Mutating a minibinder against 7,8-dihydroneopterin aldolase

The starting design is a 72-residue minibinder that rests two of its helices against a short helix and neighboring loops of its target, 7,8-dihydroneopterin aldolase from Lentisphaera. All structures and binding effects described here are computed, and none has been tested by experiment.

Target sequence: MTNKFDIIHIQNIRVNAILGLYPEERVTPQDFIVSAKLYLDLKKAGESDDLQHTVDYDSLHRDLAKIAKTSECLLIEKLAELCAQECLSRGLVQACELTIDKPQALDLADNVAITIYRER

Starting binder sequence: SEAQAERRDQAELNVLAAEWNRLHDAGDPKDRARLEELMAQIIPVARRIIGYRERREERYRRLGLDPSLANQ

This is the structural model for those sequences.
Amino acid sequence: MTNKFDIIHIQNIRVNAILGLYPEERVTPQDFIVSAKLYLDLKKAGESDDLQHTVDYDSLHRDLAKIAKTSECLLIEKLAELCAQECLSRGLVQACELTIDKPQALDLADNVAITIYRER
Amino acid sequence: SEAQAERRDQAELNVLAAEWNRLHDAGDPKDRARLEELMAQIIPVARRIIGYRERREERYRRLGLDPSLANQ
């Protein structure tokens, strides 16, 4: 990891919605968690105090929550991909890391989570 | 009635889910297309069932009743 990007970290967006492969998951909303790291250069924003040099993370977190609430994906990998594309749609974002976490999805574990990394 | 439609949709979901689970548990790659067909049928039925539940919960709220009792 030799990249020198700064990070905006949107941690633990809590969603209750339809997600999963099994038939019972199609009728039972589940709690799950979406997190995003946005890799970008924040130096200009920090120097200028100018909003045009950063990402509107309030707007983005609402858009990510909406994707998670409405997509009804069969696979958490697909949800992560949709969320990553939304992050990359913000022009200053050079790369992102998406984590989707399903607490209580496994009998013998605390959770299952995937993390994906996507670049422009 | 909406209650009759819900019972019919729940019965349909139960049949589709049982077959989906049976094929999925068997794990035969040749059943992949059939699993996809079954899920395509399950999705709209499941959406209707969620709709019935949400409307009933809203009616309970409007009457000042506990919505958690709506879908027992």

On binder helix 1, Leu13 meets target Val27, Ala17 meets target Pro23, Trp20 covers target Leu21, Tyr22 and Pro23, and His24 lies against target Tyr22. On helix 2, Met39, Ile42 and Ala46 gather around target Arg26, while Arg47 forms a salt bridge with target Glu72. Binder Ile49 and Ile50 touch target Val27, whose backbone takes a hydrogen bond from binder Arg53.

Every mutation is in the binder. Each variant is built from, and compared with, the best design so far.

1. Can p.Asn21Gln + p.Arg47Ile be regarded as beneficial for engagement of the target? No, the pair is predicted to be highly detrimental. Beforehand, binder Asn21 only grazes target Tyr22, Pro23 and Glu24, while Arg47 pairs with target Glu72. The variant cannot be placed reliably on the target, so its contacts are unknown. Isoleucine cannot form a salt bridge, which is a plausible cause, but the two mutations are not separated here.

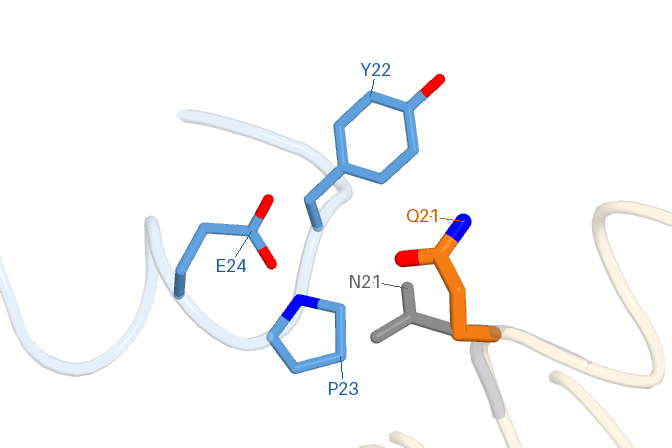
Close-up of p.Asn21Gln laid onto the earlier design's pose, with the old side chain gray, the new one orange, and target Tyr22, Pro23 and Glu24 blue. Only one of the repeated predictions is pictured each time, with dashes for its possible hydrogen bonds; the text counts only contacts that most of the models share.

2. Assume p.Ala17Leu + p.Arg47Ala were introduced. Is binding predicted to drop? Yes, it is predicted to drop sharply, and no dependable bound arrangement emerges. Leucine adds bulk where binder Ala17 meets target Pro23, and alanine removes the charge facing target Glu72. Either change could be responsible.

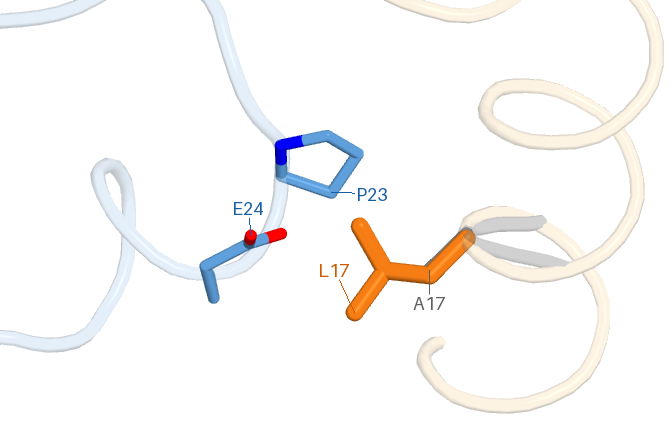
The mutation p.Ala17Leu, overlaid on the earlier pose beside target Pro23 and Glu24.

3. Is p.Arg47Tyr likely to strengthen binding? No, it is expected to weaken it greatly. The starting design has a salt bridge to target Glu72, whereas the variant has no convincing placement at all. This single mutation suggests that a large, polar but neutral side chain cannot stand in for arginine. Loss of that positive charge could also explain the first two results.

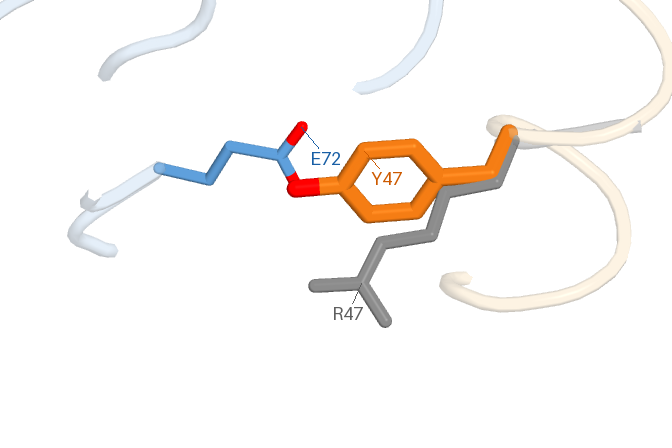
The mutation p.Arg47Tyr, overlaid on the earlier pose beside target Glu72.

4. Can p.Met39His + p.Ala46Met be regarded as beneficial? No, the modeled effect is strongly detrimental, and the binder's position becomes uncertain. Originally, binder Met39 lies against target Arg26 and Leu74, and Ala46 also meets target Arg26. Histidine is stiffer and more polar than methionine, and methionine needs far more room than alanine, so either mutation might spoil the fit.

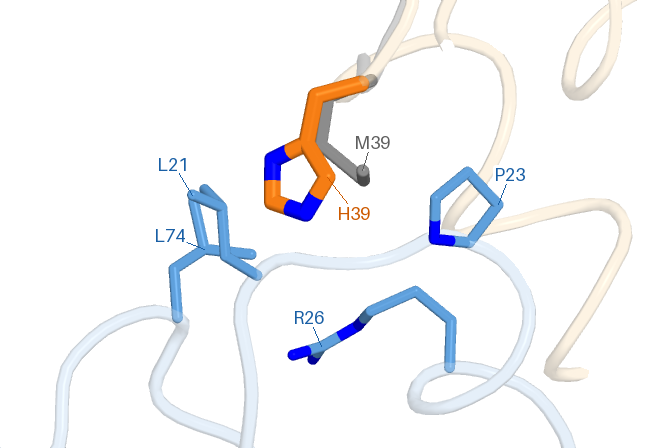
The mutation p.Met39His, overlaid on the earlier pose among target Leu21, Pro23, Arg26 and Leu74.

5. Suppose p.Asn21Asp were introduced. Is binding predicted to drop? No, it is predicted to stay about level, and the mutation is not kept. The asparagine makes only glancing contact, and the similarly sized aspartate puts a negative charge near target Glu24. Any repulsion seems to cost little, perhaps because water screens the charges.

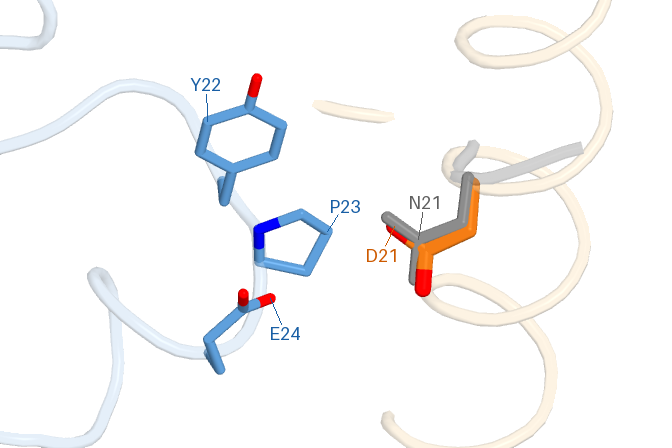
The mutation p.Asn21Asp with target Tyr22, Pro23 and Glu24.

6. Is p.Leu13Ser + p.Met39Asp likely to strengthen binding? No, predicted binding is much weaker, with no trustworthy model of the complex. Two hydrophobic binder side chains disappear together: Leu13 from target Val27, and Met39 from target Arg26 and Leu74. Short, polar replacements probably cover these surfaces poorly, although each mutation's share is unknown.

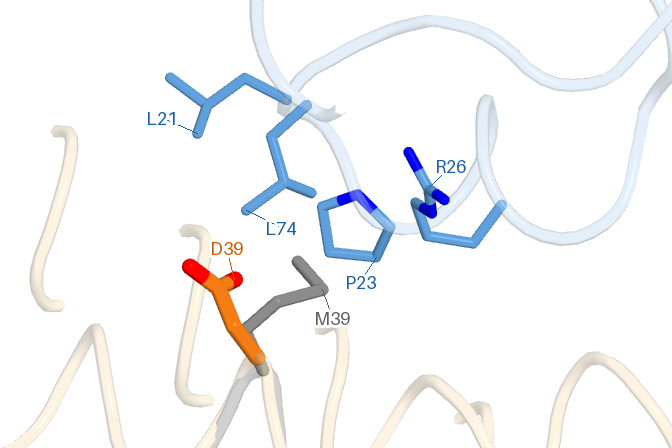
The mutation p.Met39Asp, overlaid on the earlier pose among target Leu21, Pro23, Arg26 and Leu74.

7. Can p.Trp20Val + p.Asn21Met be regarded as helpful for engaging the target? No, the pair is computed to be very harmful, and the binder finds no well-defined seat. Valine is probably too small to span target Leu21, Tyr22 and Pro23 as the tryptophan ring does. An effect from replacing the lightly engaged binder Asn21 cannot be excluded.

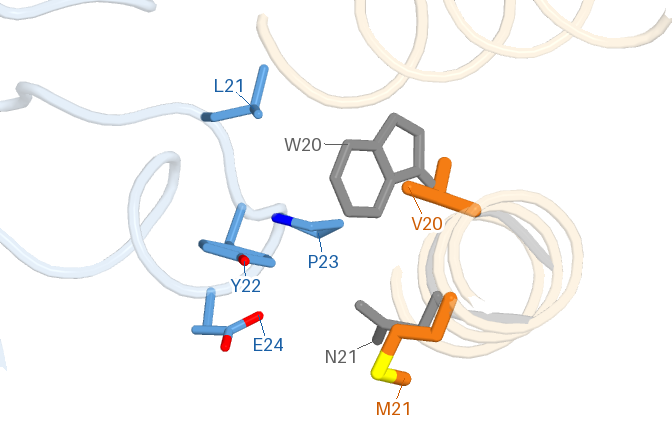
The mutations p.Trp20Val + p.Asn21Met, overlaid on the earlier pose with target Leu21, Tyr22, Pro23 and Glu24.

8. Assume p.Asp25Ala were introduced. Is binding predicted to drop? No, it is predicted to stay roughly level. Neither side chain at this helix 1 position keeps in touch with the target, which probably explains why removing the charge matters so little. The mutation is not carried forward.

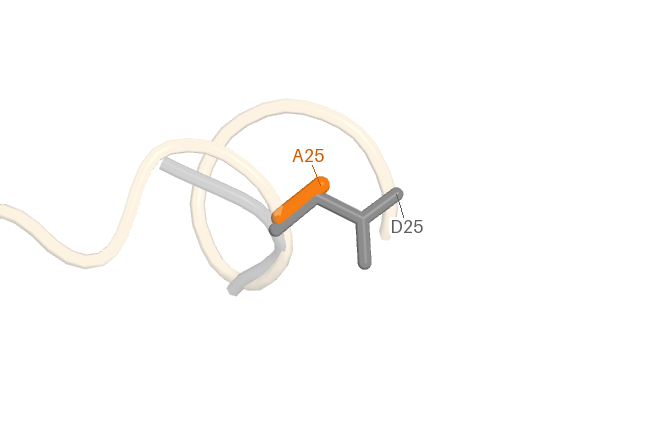
The mutation p.Asp25Ala, with no target residue close enough to be drawn.

9. Is p.Ala17Val likely to strengthen binding? No, it is expected to weaken it. Valine still touches target Pro23, but binder Trp20 loses target Leu21, and binder Ile49 loses target Val27. The branched side chain may act as a wedge, shifting the binder enough to open contacts on both helices.

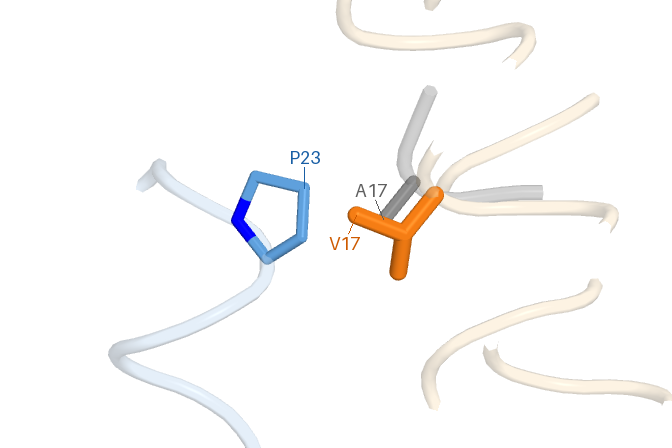
The mutation p.Ala17Val next to target Pro23.

10. Can p.Ala17Ser + p.Ile43Ala be regarded as beneficial? No, the prediction is a large loss. Serine keeps the contact with target Pro23, but binder position 43 gives up its faint touch on target Arg26, and binder Ile49 parts from target Val27. These modest changes do not readily explain so large an effect, and neither mutation can be singled out.

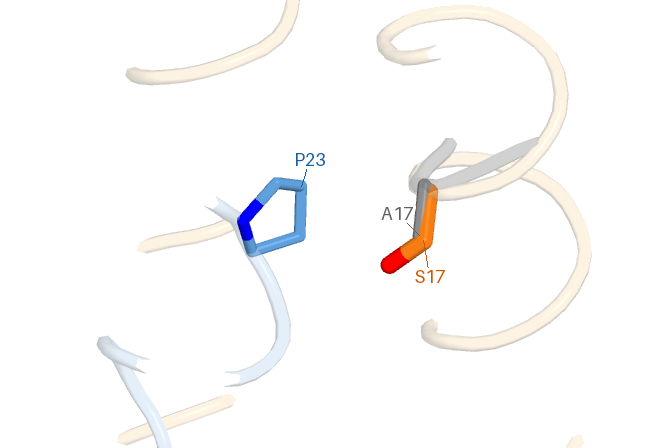
The mutation p.Ala17Ser next to target Pro23.

11. Suppose p.Leu13Ile were introduced. Is binding predicted to drop? No, it is predicted to remain much the same. Leucine rests against target Val27, while isoleucine, equal in size but branched differently, only brushes it. The looser hydrophobic contact appears tolerable, and the starting design remains the best design so far.

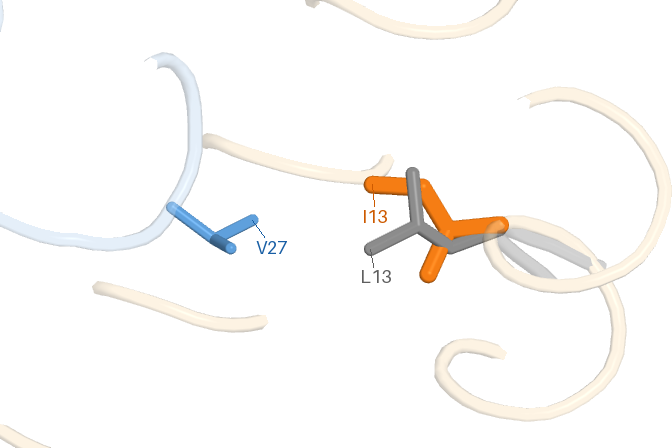
The mutation p.Leu13Ile next to target Val27.

12. Is p.Leu13Phe + p.Asn21His likely to strengthen binding? Yes, modeled binding improves. Binder Phe13 keeps the leucine's contact with target Val27 and also reaches target Pro23. Where asparagine merely skims the surface, binder His21 settles against target Pro23 and Glu24 and forms a hydrogen bond with the latter. Both the broader hydrophobic face and the new polar bond could help, so the credit belongs to the pair. Both mutations are carried forward in the new best design so far.

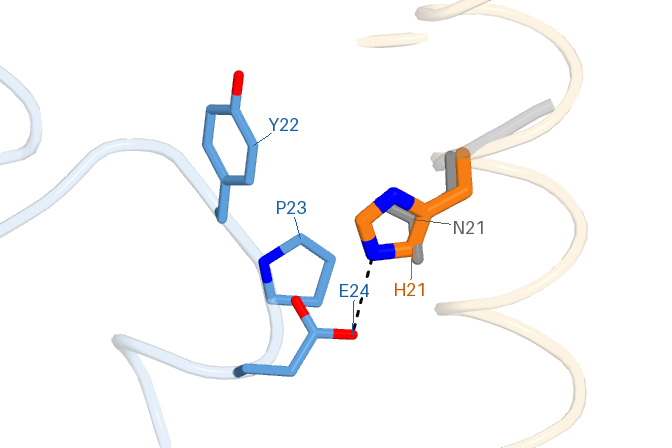
The mutation p.Asn21His with target Tyr22, Pro23 and Glu24.

13. Can p.His21Phe be regarded as beneficial for engagement of the target? No, it is predicted to be detrimental. Phenylalanine touches target Tyr22 and Pro23 but loses the histidine's packing and hydrogen bond with target Glu24. An aromatic ring alone seems insufficient, which suggests that histidine's ability to donate a hydrogen bond matters. Binder His21 stays.

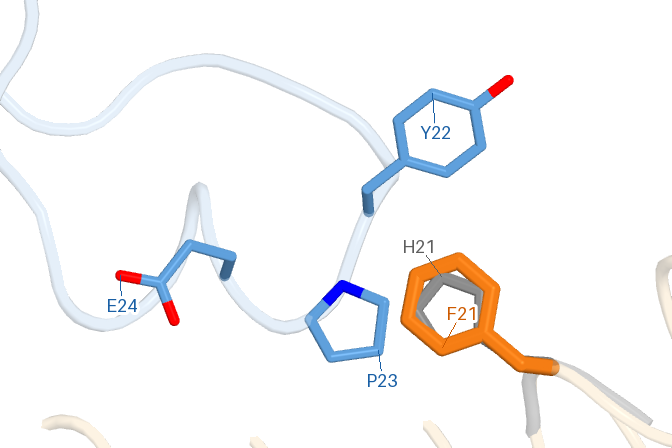
The mutation p.His21Phe with target Tyr22, Pro23 and Glu24.

14. Assume p.Ile43Trp were introduced. Is binding predicted to drop? Yes, it is predicted to drop steeply. Isoleucine hardly reaches target Arg26, whereas tryptophan presses against target Arg26 and Glu72. Meanwhile, binder Ile42 loses its own contact with target Arg26. The bulky ring may disturb a region that its neighbors already fit well, so new contacts need not mean a better design.

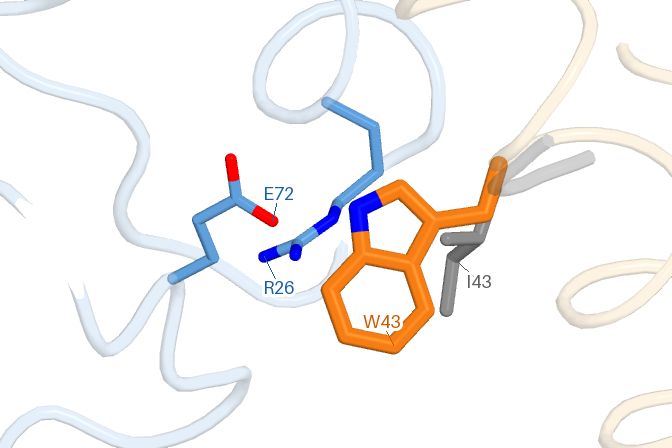
The mutation p.Ile43Trp with target Arg26 and Glu72.

15. Is p.Trp20Val on its own likely to strengthen binding? No, it is expected to weaken it severely. In the best design so far, the tryptophan lies across target Tyr22 and Pro23, and with valine the complex can no longer be modeled with confidence. This supports the inference that losing the broad ring also contributes to the result for variant 7.

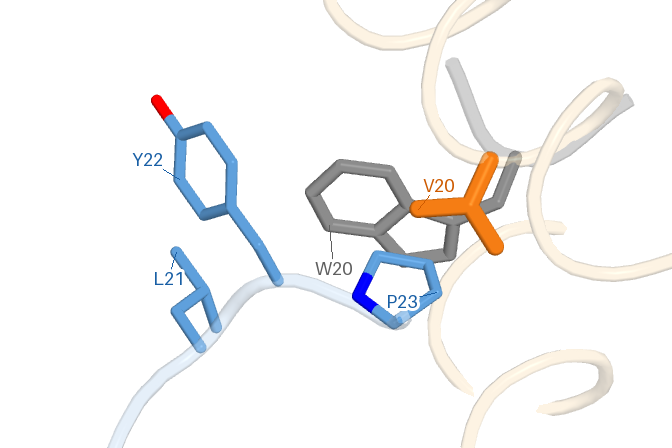
The mutation p.Trp20Val, overlaid on the earlier pose with target Leu21, Tyr22 and Pro23.

16. Can p.Ile50Arg be regarded as beneficial? Yes, it is computed to be beneficial. Arginine preserves the isoleucine's contacts with target Ile18 and Val27, and adds a hydrogen bond to the backbone of target Arg26 and a salt bridge with target Glu72. Its hydrocarbon stem can cover a hydrophobic surface while its charged tip reaches polar partners. These gains apparently outweigh the loss of the hydrogen bond from binder Arg53 to the backbone of target Val27. The variant becomes the best design so far.

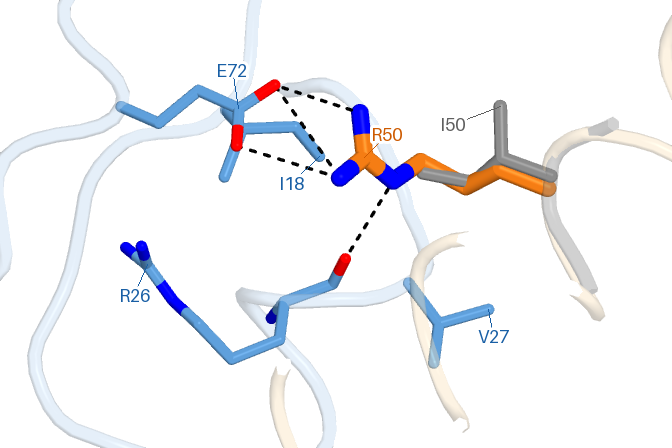
The mutation p.Ile50Arg with target Ile18, Arg26, Val27 and Glu72.

17. Suppose p.Trp20Met were introduced. Is binding predicted to drop? Yes, the predicted drop is large. Tryptophan here spans target Leu21, Tyr22 and Pro23, but methionine reaches only the proline. Binder Met39 also trades its contact with target Pro23 for one with target Leu21. Like valine, methionine is hydrophobic, so the size and flat shape of tryptophan probably matter too. The mutation is discarded.

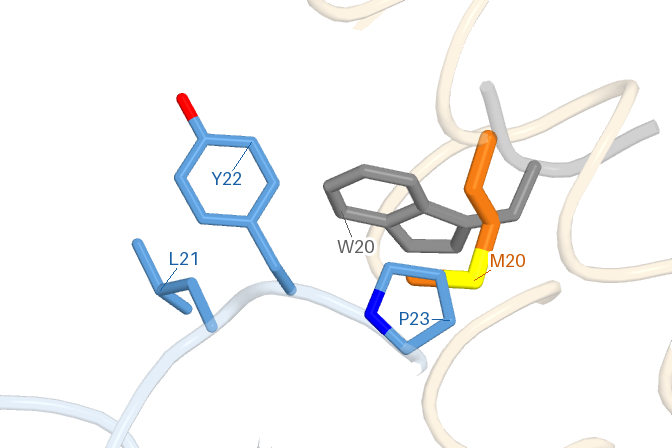
The mutation p.Trp20Met with target Leu21, Tyr22 and Pro23.

The best design overall is variant 16, which carries p.Leu13Phe + p.Asn21His + p.Ile50Arg. It is predicted to bind far better than the starting design, and its interface is modeled with confidence.

Final binder sequence: SEAQAERRDQAEFNVLAAEWHRLHDAGDPKDRARLEELMAQIIPVARRIRGYRERREERYRRLGLDPSLANQ

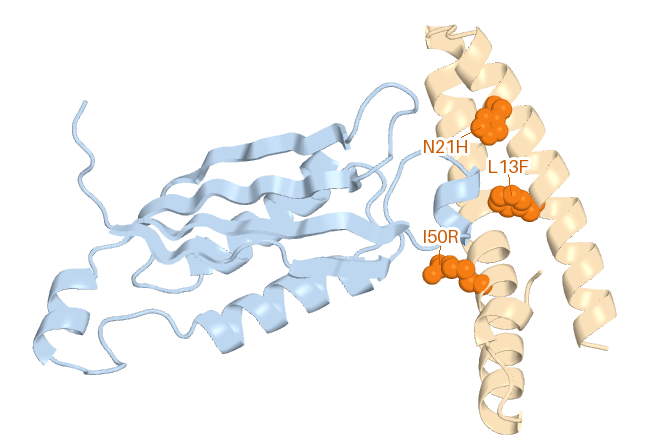
The whole final complex, with the target pale blue, the binder pale orange, and the side chains that differ from the start as orange spheres.

On binder helix 1, the predictions favor rings arranged around a small residue. Ala17 sits on target Pro23, flanked by Phe13 on target Pro23 and Val27 and by Trp20 across target Leu21, Tyr22 and Pro23. Binder His21 supplies a hydrogen bond to target Glu24, and His24 rests on target Tyr22. The gain with binder Phe13 is seen only together with His21, and His24 is never varied.

On helix 2, they favor hydrophobic packing followed by positive charge. Binder Met39, Ile42 and the small Ala46 together cover target Pro23, Arg26, Val27 and Leu74, although their individual roles are not isolated. Binder Arg47 and Arg50 both pair with target Glu72, and Arg50 also covers target Ile18 and Val27 and bonds to the backbone of target Arg26.

The predictions argue against replacing binder Trp20 with a smaller aliphatic side chain, removing the charge at position 47, adding bulk at 17 or 43, or giving up the hydrogen bond at 21. Polar replacements at 39 also fare poorly, though only in combination with other mutations. The favored changes keep existing packing largely intact while reaching a nearby polar partner on the target.